# Editing a minibinder against CPPED1

The starting design is an 80-residue minibinder that lays its second helix across human CPPED1, a serine/threonine-protein phosphatase.

Target sequence: MSAAEAGGVFHRARGRTLAAFPAEKESEWKGPFYFILGADPQFGLIKAWSTGDCDNGGDEWEQEIRLTEQAVQAINKLNPKPKFFVLCGDLIHAMPGKPWRTEQTEDLKRVLRAVDRAIPLVLVSGNHDIGNTPTAETVEEFCRTWGDDYFSFWVGGVLFLVLNSQFYENPSKCPSLKQAQDQWLDEQLSIARQRHCQHAIVFQHIPLFLESIDEDDDYYFNLSKSTRKKLADKFIHAGVKVVFSGHYHRNAGGTYQNLDMVVSSAIGCQLGRDPHGLRVVVVTAEKIVHRYYSLDELSEKGIEDDLMDLIKKK

Starting sequence: SMKVKIEIRADSPETLEKVIEIVKYIAEILGLKVEITREGDTVRVEIEGVDPYLLRMALSIIVREARELGAKVEFRIEKE

Predicted starting complex, target first:
């Protein structure tokens, strides 16, 4: 992607890869390193939630702007710098075809331009970004706006996979697109097995599960039992260690065999009692350690000493 | 349209009253039609709307909140 197309801070995923991390330079272990995960800035939801008009998007998102600006400022102060900042879906609230979608999009782009140019963005699609029932048209719109909906990249010998999890929720109007992702995913998981990467990590908006692989279907915040089991078994077979998700607007998660499901709470509107926040994820040769911080904690105190020791350890 | 029927049981009248408040609140902020009946230790909720994902979201929130309060919850989704 050319610098003109990137618009400065954005390195849009294209060709199922991310140019910010050329594979030939990232295939060998170069950790420890860390990255920042946020989820659900969802410009518009706070107003829509408070006024009972969740279907049409909110006509105001000033609070989400301030919260996301706080998040960006906190990230920019971090030293050493994180390897990247991932937003784990629901970038804006207004779904395709709904009012205020363009304005929410442009405001989020403006806020994200303030991210330190040395910190690449990784953007994950959520159900509000591509619709609950995606079509070829809604997926194409997302890709024009933010970059590919699914792709992979390497950082320091670690394979990262970004998935469009809405294809696992409702592929009914785009079955060929789901099939293309399934085939691509099988290829990527085969690469993970063959190369014996240091770790493999998945980002997707919809969690596999919230507490346990065996929990009841939730019909909104998790994937169906048959779907999540199939995906989890594929991930485990390939050596994927953790899946990071948003969508729930609450911290949650659990472990199935040696796969962790980590659900991170929101930058924007909360549906539980967690503070607005970000997740710090530290990758060492042996393990992946993560912790959720409120925006206030991260801004005022930075990363706690035990995590910082892991980041700086040689 | 779709209809969701939820049956909530709890030992405590206080828990059932909190569940009723949650159901009313969620239905109101999501703009959904709701009917609530109570018989002894059981609250039955019927929620109806045309947007299946808005109904699914309401279902998920109500079930989670009721269970966090200690209630036993069963539900079914009906299509028309």
């Amino acid at each position: 992607m050319s610098a003109a197309e990137a618009g400065g801070v954005f390195h849009r995923a294209r060709g199922r890869t991310l140019a910010a991390f050329p594979a030939e330079k990232e295939s060998e272990w170069k950790g420890p390193f860390y990255f920042i995960l946020g989820a659900d800035p969802q410009f518009g939801l706070i107003k829509a939630w408070s006024t009972g008009d969740c279907d049409n998007g909110g006509d105001e998102w000033e609070q989400e702007i301030r919260l996301t600006e706080q998040a960006v400022q906190a990230i920019n102060k971090l030293n050493p710098k994180p390897k990247f900042f991932v937003l784990c879906g629901d970038l804006i609230h207004a779904m395709p075809g709904k009012p205020w979608r363009t304005e929410q999009t442009e405001d989020l782009k403006r806020v994200l331009r303030a991210v330190d140019r040395a910190i690449p963005l990784v953007l994950v699609s959520g159900n509000h970004d591509i619709g609950n029932t995606p079509t070829a048209e809604t997926v194409e719109e997302f890709c024009r706006t933010w970059g590919d909906d699914y792709f992979s990249f390497w950082v320091g010998g670690v394979l990262f996979l970004v998935l469009n999890s809405q294809f696992y929720e409702n592929p009914s109007k785009c079955p060929s697109l789901k099939q293309a992702q399934d085939q691509w995913l099988d290829e990527q998981l085969s690469i993970a097995r063959q190369r014996h990467c240091q770790h493999a990590i998945v980002f997707q908006h919809i969690p596999l599960f919230l507490e346990s692989i065996d929990e009841d279907d939730d019909y909104y915040f998790n994937l169906s039992k048959s779907t999540r089991k199939k995906l989890a078994d594929k991930f485990i077979h390939a050596g994927v260690k953790v899946v990071f998700s948003g969508h729930y607007h609450r911290n949650a998660g659990g472990t199935y065999q040696n796969l962790d499901m980590v659900v991170s709470s929101a930058i924007g509107c909360q549906l539980g009692r967690d503070p607005h926040g970000l997740r710090v994820v530290v990758v060492t040769a042996e393990k992946i350690v993560h912790r959720y911080y409120s925006l206030d904690e991260l801004s005022e105190k930075g990363i706690e000493d035990d995590l910082m020791d892991l980041i700086k350890k040689k | 349209s779709m209809k969701v029927k939820i049956e909530i049981r709890a030992d405590s009248p206080e828990t059932l009253e909190k569940v009723i408040e949650i159901v009313k609140y969620i239905a109101e902020i999501l703009g959904l039609k709701v009917e609530i009946t109570r018989e002894g230790d059981t609250v039955r909720v019927e929620i109806e709307g045309v947007d299946p994902y808005l109904l699914r979201m309401a279902l998920s929130i109500i079930v989670r909140e009721a269970r966090e309060l200690g209630a036993k919850v069963e539900f079914r989704i009906e299509k028309e």

Along helix 2, binder Y53, M57 and I61 meet an aromatic surface formed by target W49, Y220 and F221. Farther along, binder R64 and R67 pair with target D218 and D216, and binder E65 and E68 with target R250. Helix 1 rests against target W49 and C54, and strand 4 against target Y219.

All structures and binding changes here are computed, with none confirmed by measurement. Each mutant is compared with the parent sequence, the best design up to that point.

## Y25→L and I29→E

These edits are predicted to weaken binding greatly. In the parent's helix 1, I29 lies against target W49 and Y25 grazes it. The mutant has no reliable pose, so its contacts are unknown. Placing a carboxylate against an indole ring is a plausible cost, but the two edits cannot be separated. Neither is kept.

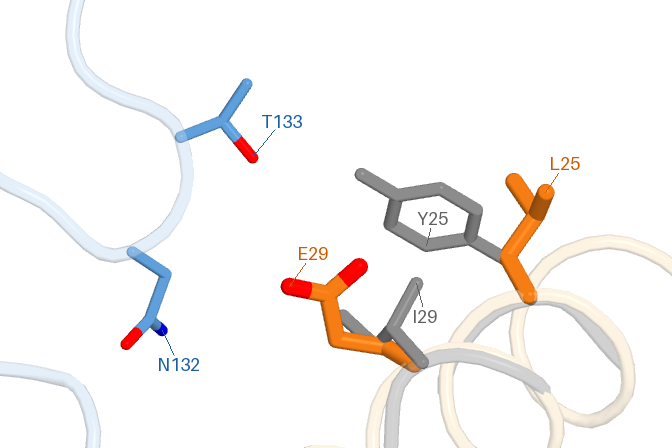
Y25→L and I29→E, with the old binder overlaid on the new pose, old side chains in gray, new ones in orange, and target N132 and T133 in blue. Here and below, any dashes link polar atoms that lie close in one sampled model; the text goes by what most predictions agree on, which may be fewer bonds.

## Y25→E, Y53→F and M57→L

This mutant is modelled as a far weaker binder than the parent sequence. Again, no trustworthy pose emerges. Phenylalanine lacks the hydroxyl of binder Y53, which hydrogen-bonds to target E169 and N170, and branched leucine may fit target W49 and Y220 less well than flexible methionine. The new charge in helix 1 could also contribute. The parent stands.

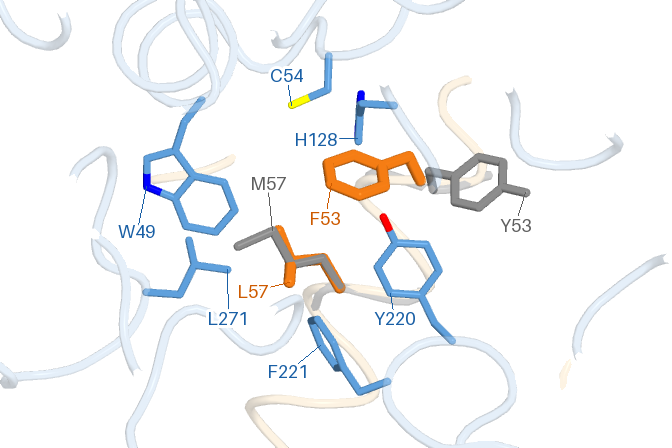
Y53→F and M57→L, with the old binder overlaid on the new pose, shown with target W49, H128, Y220 and F221.

## Y25→E and R64→Q

Set against the parent sequence, this mutant's computed binding is worse. Binder E25 makes no lasting contact. In helix 2, Q64 trades a salt bridge with target D218 for hydrogen bonds to target Y248 and R250, suggesting that a neutral amide substitutes poorly for the ion pair. Both edits are dropped.

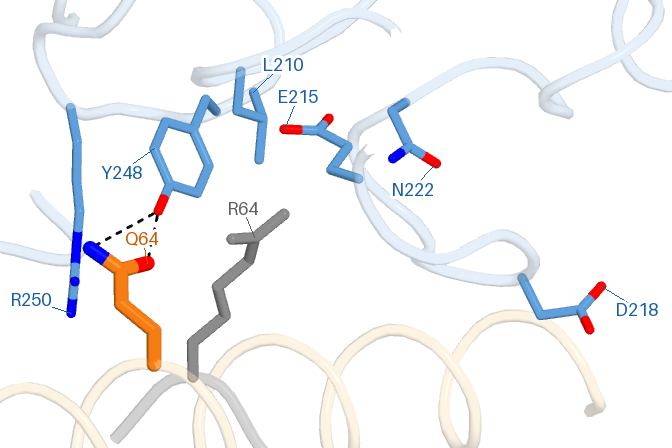
R64→Q with target E215, D218, Y248 and R250.

## I22→Y, Y53→E and I61→L

Predicted affinity is much higher than that of the parent sequence. The pose shifts. Binder Y22 hydrogen-bonds to target R250, where isoleucine made no steady contact. Binder E53 hydrogen-bonds to target N132 and Y220, replacing tyrosine's bonds to E169 and N170. Binder L61 keeps target F221 and exchanges W49 for L271, while binder G31 gains a backbone-to-backbone hydrogen bond with target W49.

The gain may come from this reseating as a whole, and no single edit can be credited. All three enter the parent sequence.

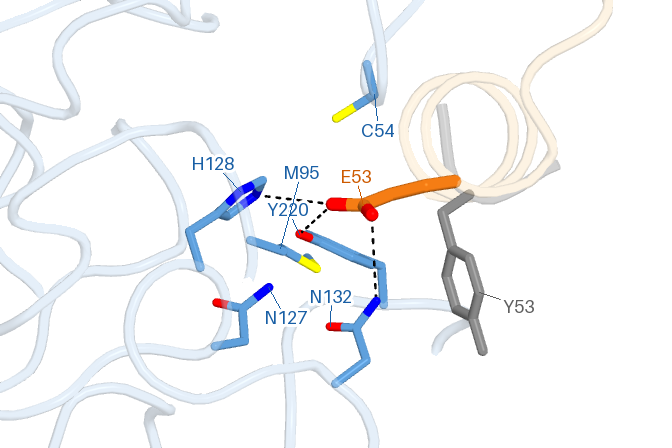
Y53→E, with the old binder overlaid on the new pose, shown with target H128, N132 and Y220.

## Y22→E, V50→S and E53→F

Binding with these edits is expected to worsen. Binder E22 swaps the hydrogen bond to target R250 for a salt bridge with target R273, and binder loop residue 50 loses its faint touch on target G52. Binder F53 lies against target N132 and Y220 but cannot reproduce glutamate's hydrogen bonds, which hints that this site prefers a polar partner. The parent is retained.

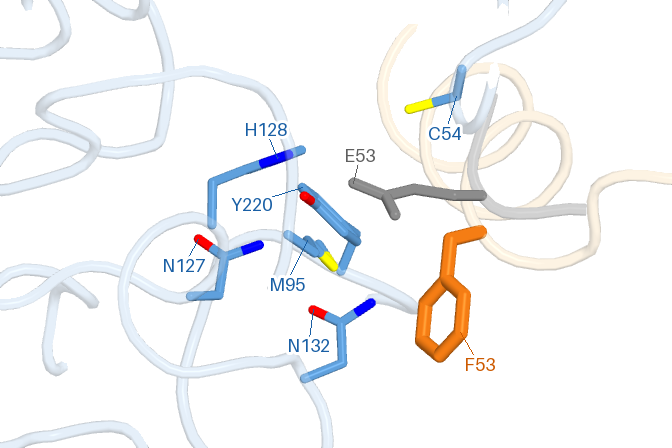
E53→F with target H128, N132 and Y220.

## K18→E and Y25→E

These helix 1 edits leave predicted binding about unchanged. Binder position 18 has no stable target contact before or after. Binder E25 loses tyrosine's packing and hydrogen bond with the backbone of target G272. Either that contact matters little, or gains such as a salt bridge from binder E65 to target R273 offset it. The mutant is not adopted.

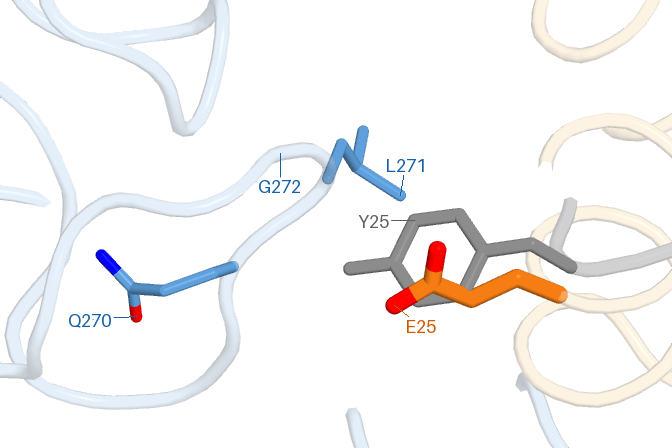
Y25→E with target Q270, L271 and G272.

## Y22→I, Y25→E and V50→R

This mutant is modelled as a slightly stronger binder than the parent sequence. Restoring binder I22 removes the hydrogen bond to target R250, so that bond appears dispensable. This time binder E25 forms a salt bridge with target R273 in place of tyrosine's contact with target G272, while binder R50 finds no steady partner. The ion pair may help, though its effect is not isolated. All three edits carry forward.

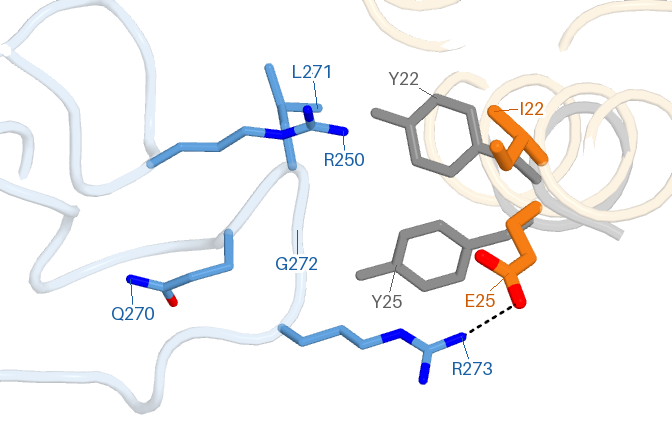
Y22→I and Y25→E with target R250, G272 and R273.

## L59→F, S60→A, V63→I and E68→R

Compared with the parent sequence, this helix 2 mutant is computed to bind about equally well. Binder F59 largely withdraws from target Y219, while binder I63 gains contact with target D218 and Y219. Binder A60 keeps serine's packing but loses its hydrogen bond to target D218. Binder R68 removes a like-charge approach to target E211. Small gains and losses may cancel, and the parent stays.

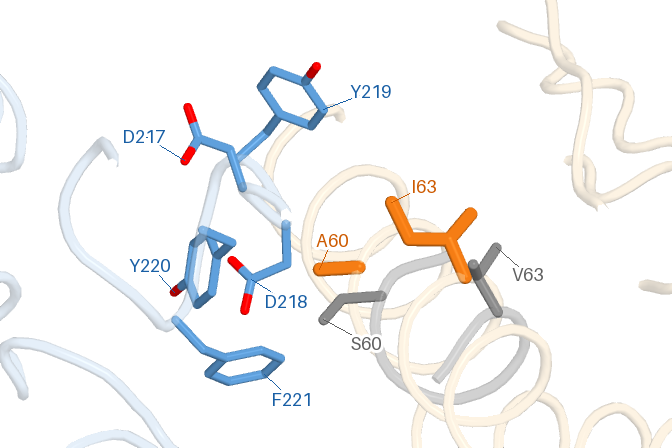
S60→A and V63→I with target D218, Y219 and F221.

## L59→F and S60→A

With only these two edits, modelled affinity seems much the same as the parent's. Binder F59 loses contact with target Y219, and binder A60 lets go of target D218 while still touching F221. Neither lost contact appears essential. The edits are set aside.

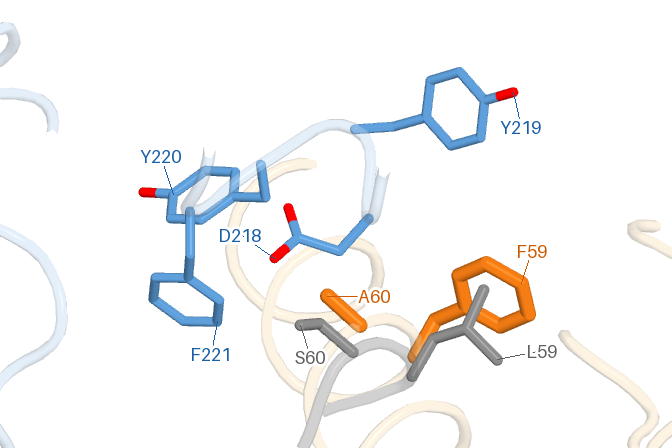
L59→F and S60→A with target D218, Y219 and F221.

## R50→V, V63→I and E68→R

Predicted binding holds. Binder V50 brushes target G52, and binder I63 reaches target Y219. Binder R68 turns repulsion from target E211 into a salt bridge, but sits near positively charged target R250. Meanwhile binder E25 loses its pairing with target R273. These exchanges apparently balance, and the parent remains.

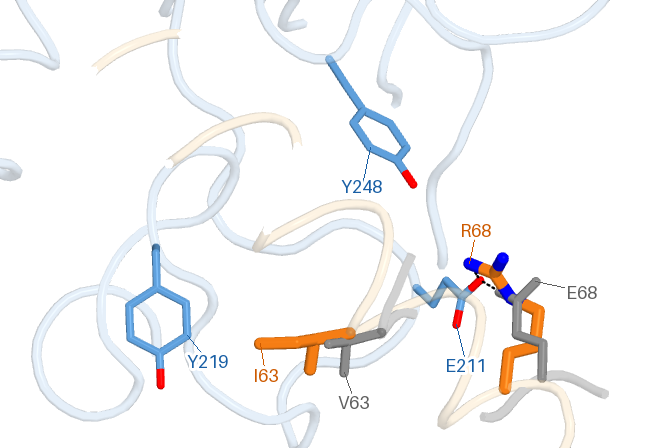
V63→I and E68→R with target E211, Y219 and Y248.

## R50→V, I77→Y and K79→E

These edits are expected to leave binding essentially unchanged. Binder positions 77 and 79, on strand 4, have no lasting target contact in either design, and binder V50 only skims target G52. Such peripheral side chains probably have little influence. None of the edits is kept.

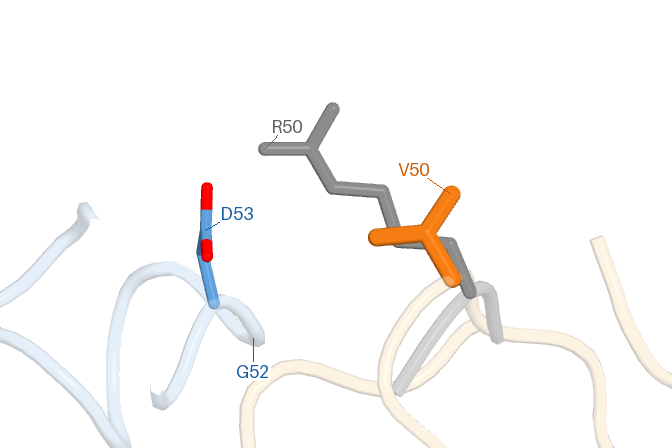
R50→V with target G52 and D53.

## I26→L, R50→V and M57→L

This mutant is predicted to be a weaker binder than the parent sequence. In helix 1, L26 newly grazes target R250 and L271, while binder position 50 stays unengaged. Binder L57 touches the same target residues as methionine: W49, Y220, F221 and L271. These contacts do not explain the result. Neighbouring packing is lost, including binder L30 against target L271, so altered side-chain shape may disturb the fit. The parent stands.

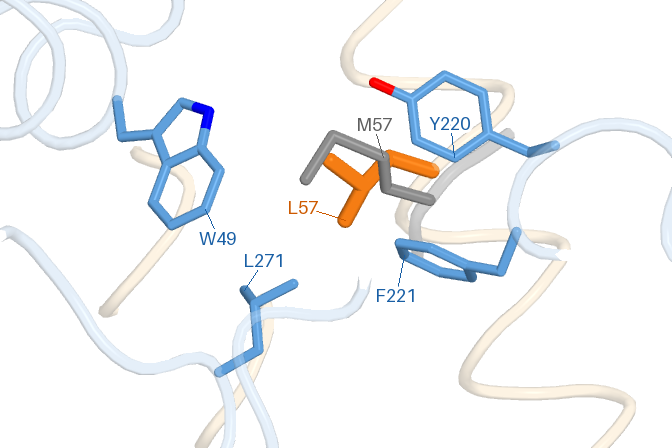
M57→L with target W49, Y220, F221 and L271.

## P52→W and E68→R

Weighed against the parent sequence, this mutant's computed binding is slightly better. Binder R68 again replaces repulsion from target E211 with a salt bridge, despite nearby target R250. Binder position 52, early in helix 2, makes no steady contact as proline or tryptophan. Elsewhere, binder E21 pairs with target R273 and binder E53 regains its hydrogen bond to target N132.

Earlier mutants containing E68→R were neutral, so W52 may contribute indirectly. Both edits carry forward.

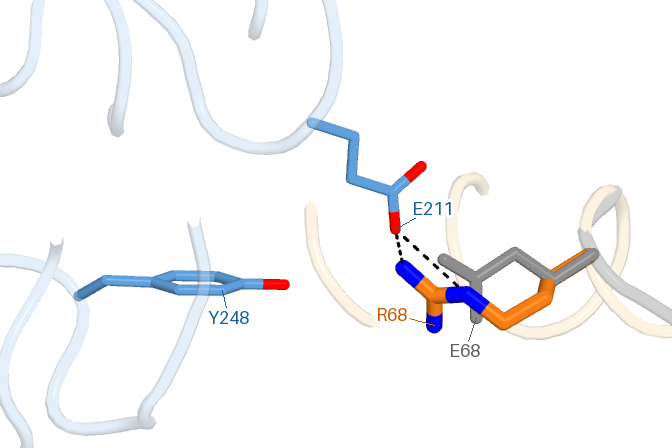
E68→R with target E211 and Y248.

## G31→Y and R64→E

Modelled binding worsens with these edits. In the binder loop, Y31 rests on target W49 and S50 in place of glycine's backbone hydrogen bond. Binder E64 hydrogen-bonds to target Y248, but gives up salt bridges with target E215 and D218 and approaches target E211. Reversing a charge beside this acidic patch is a likely cost, though the loop edit may share the blame. Neither is kept.

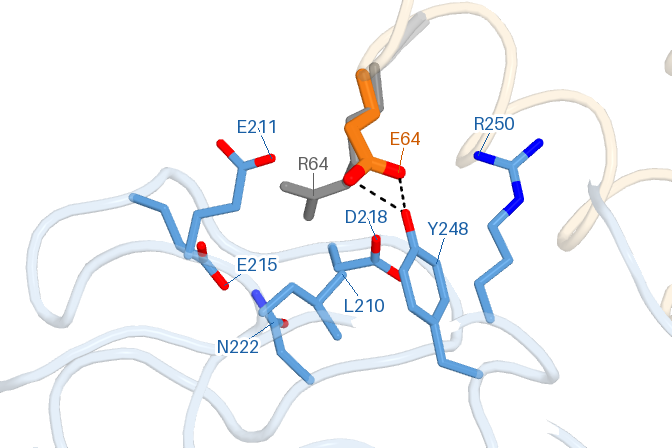
R64→E with target E211, E215, D218 and Y248.

## The resulting design

The best design overall is: SMKVKIEIRADSPETLEKVIEIVKEIAEILGLKVEITREGDTVRVEIEGRDWELLRMALSLIVREARRLGAKVEFRIEKE

It carries Y25→E, V50→R, P52→W, Y53→E, I61→L and E68→R. Its interface is confidently modelled, and it is predicted to bind far better than the starting design.

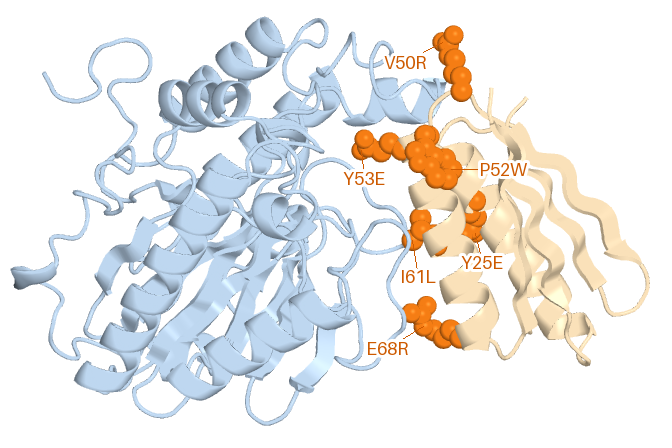
The final complex, with the target in pale blue, the binder in pale orange, and side chains that differ from the start as orange spheres.

## What CPPED1 wants from a binder

The predictions favor a nonpolar centre, with binder I29, L30, L54, M57 and L61 covering target W49, Y220, F221 and L271. Beside it, they favor glutamate at binder position 53, hydrogen-bonded to target H128, N132 and Y220, and glycine at binder position 31, whose backbone meets target W49.

Around this centre, they favor complementary charges. Binder R64, R67 and R68 face the target's acidic loop of E211, E215, D216 and D218, while binder E21, E25 and E65 face target R273 and R250. Binder positions 18, 59, 60, 63, 77 and 79 tolerate the substitutions tried.

The predictions disfavor binders with glutamate at 29, phenylalanine at 53, leucine at 57, tyrosine at 31, or loss of arginine at 64. Each of these appears only alongside other edits, so the cautions are firmest where they recur, at positions 53, 57 and 64.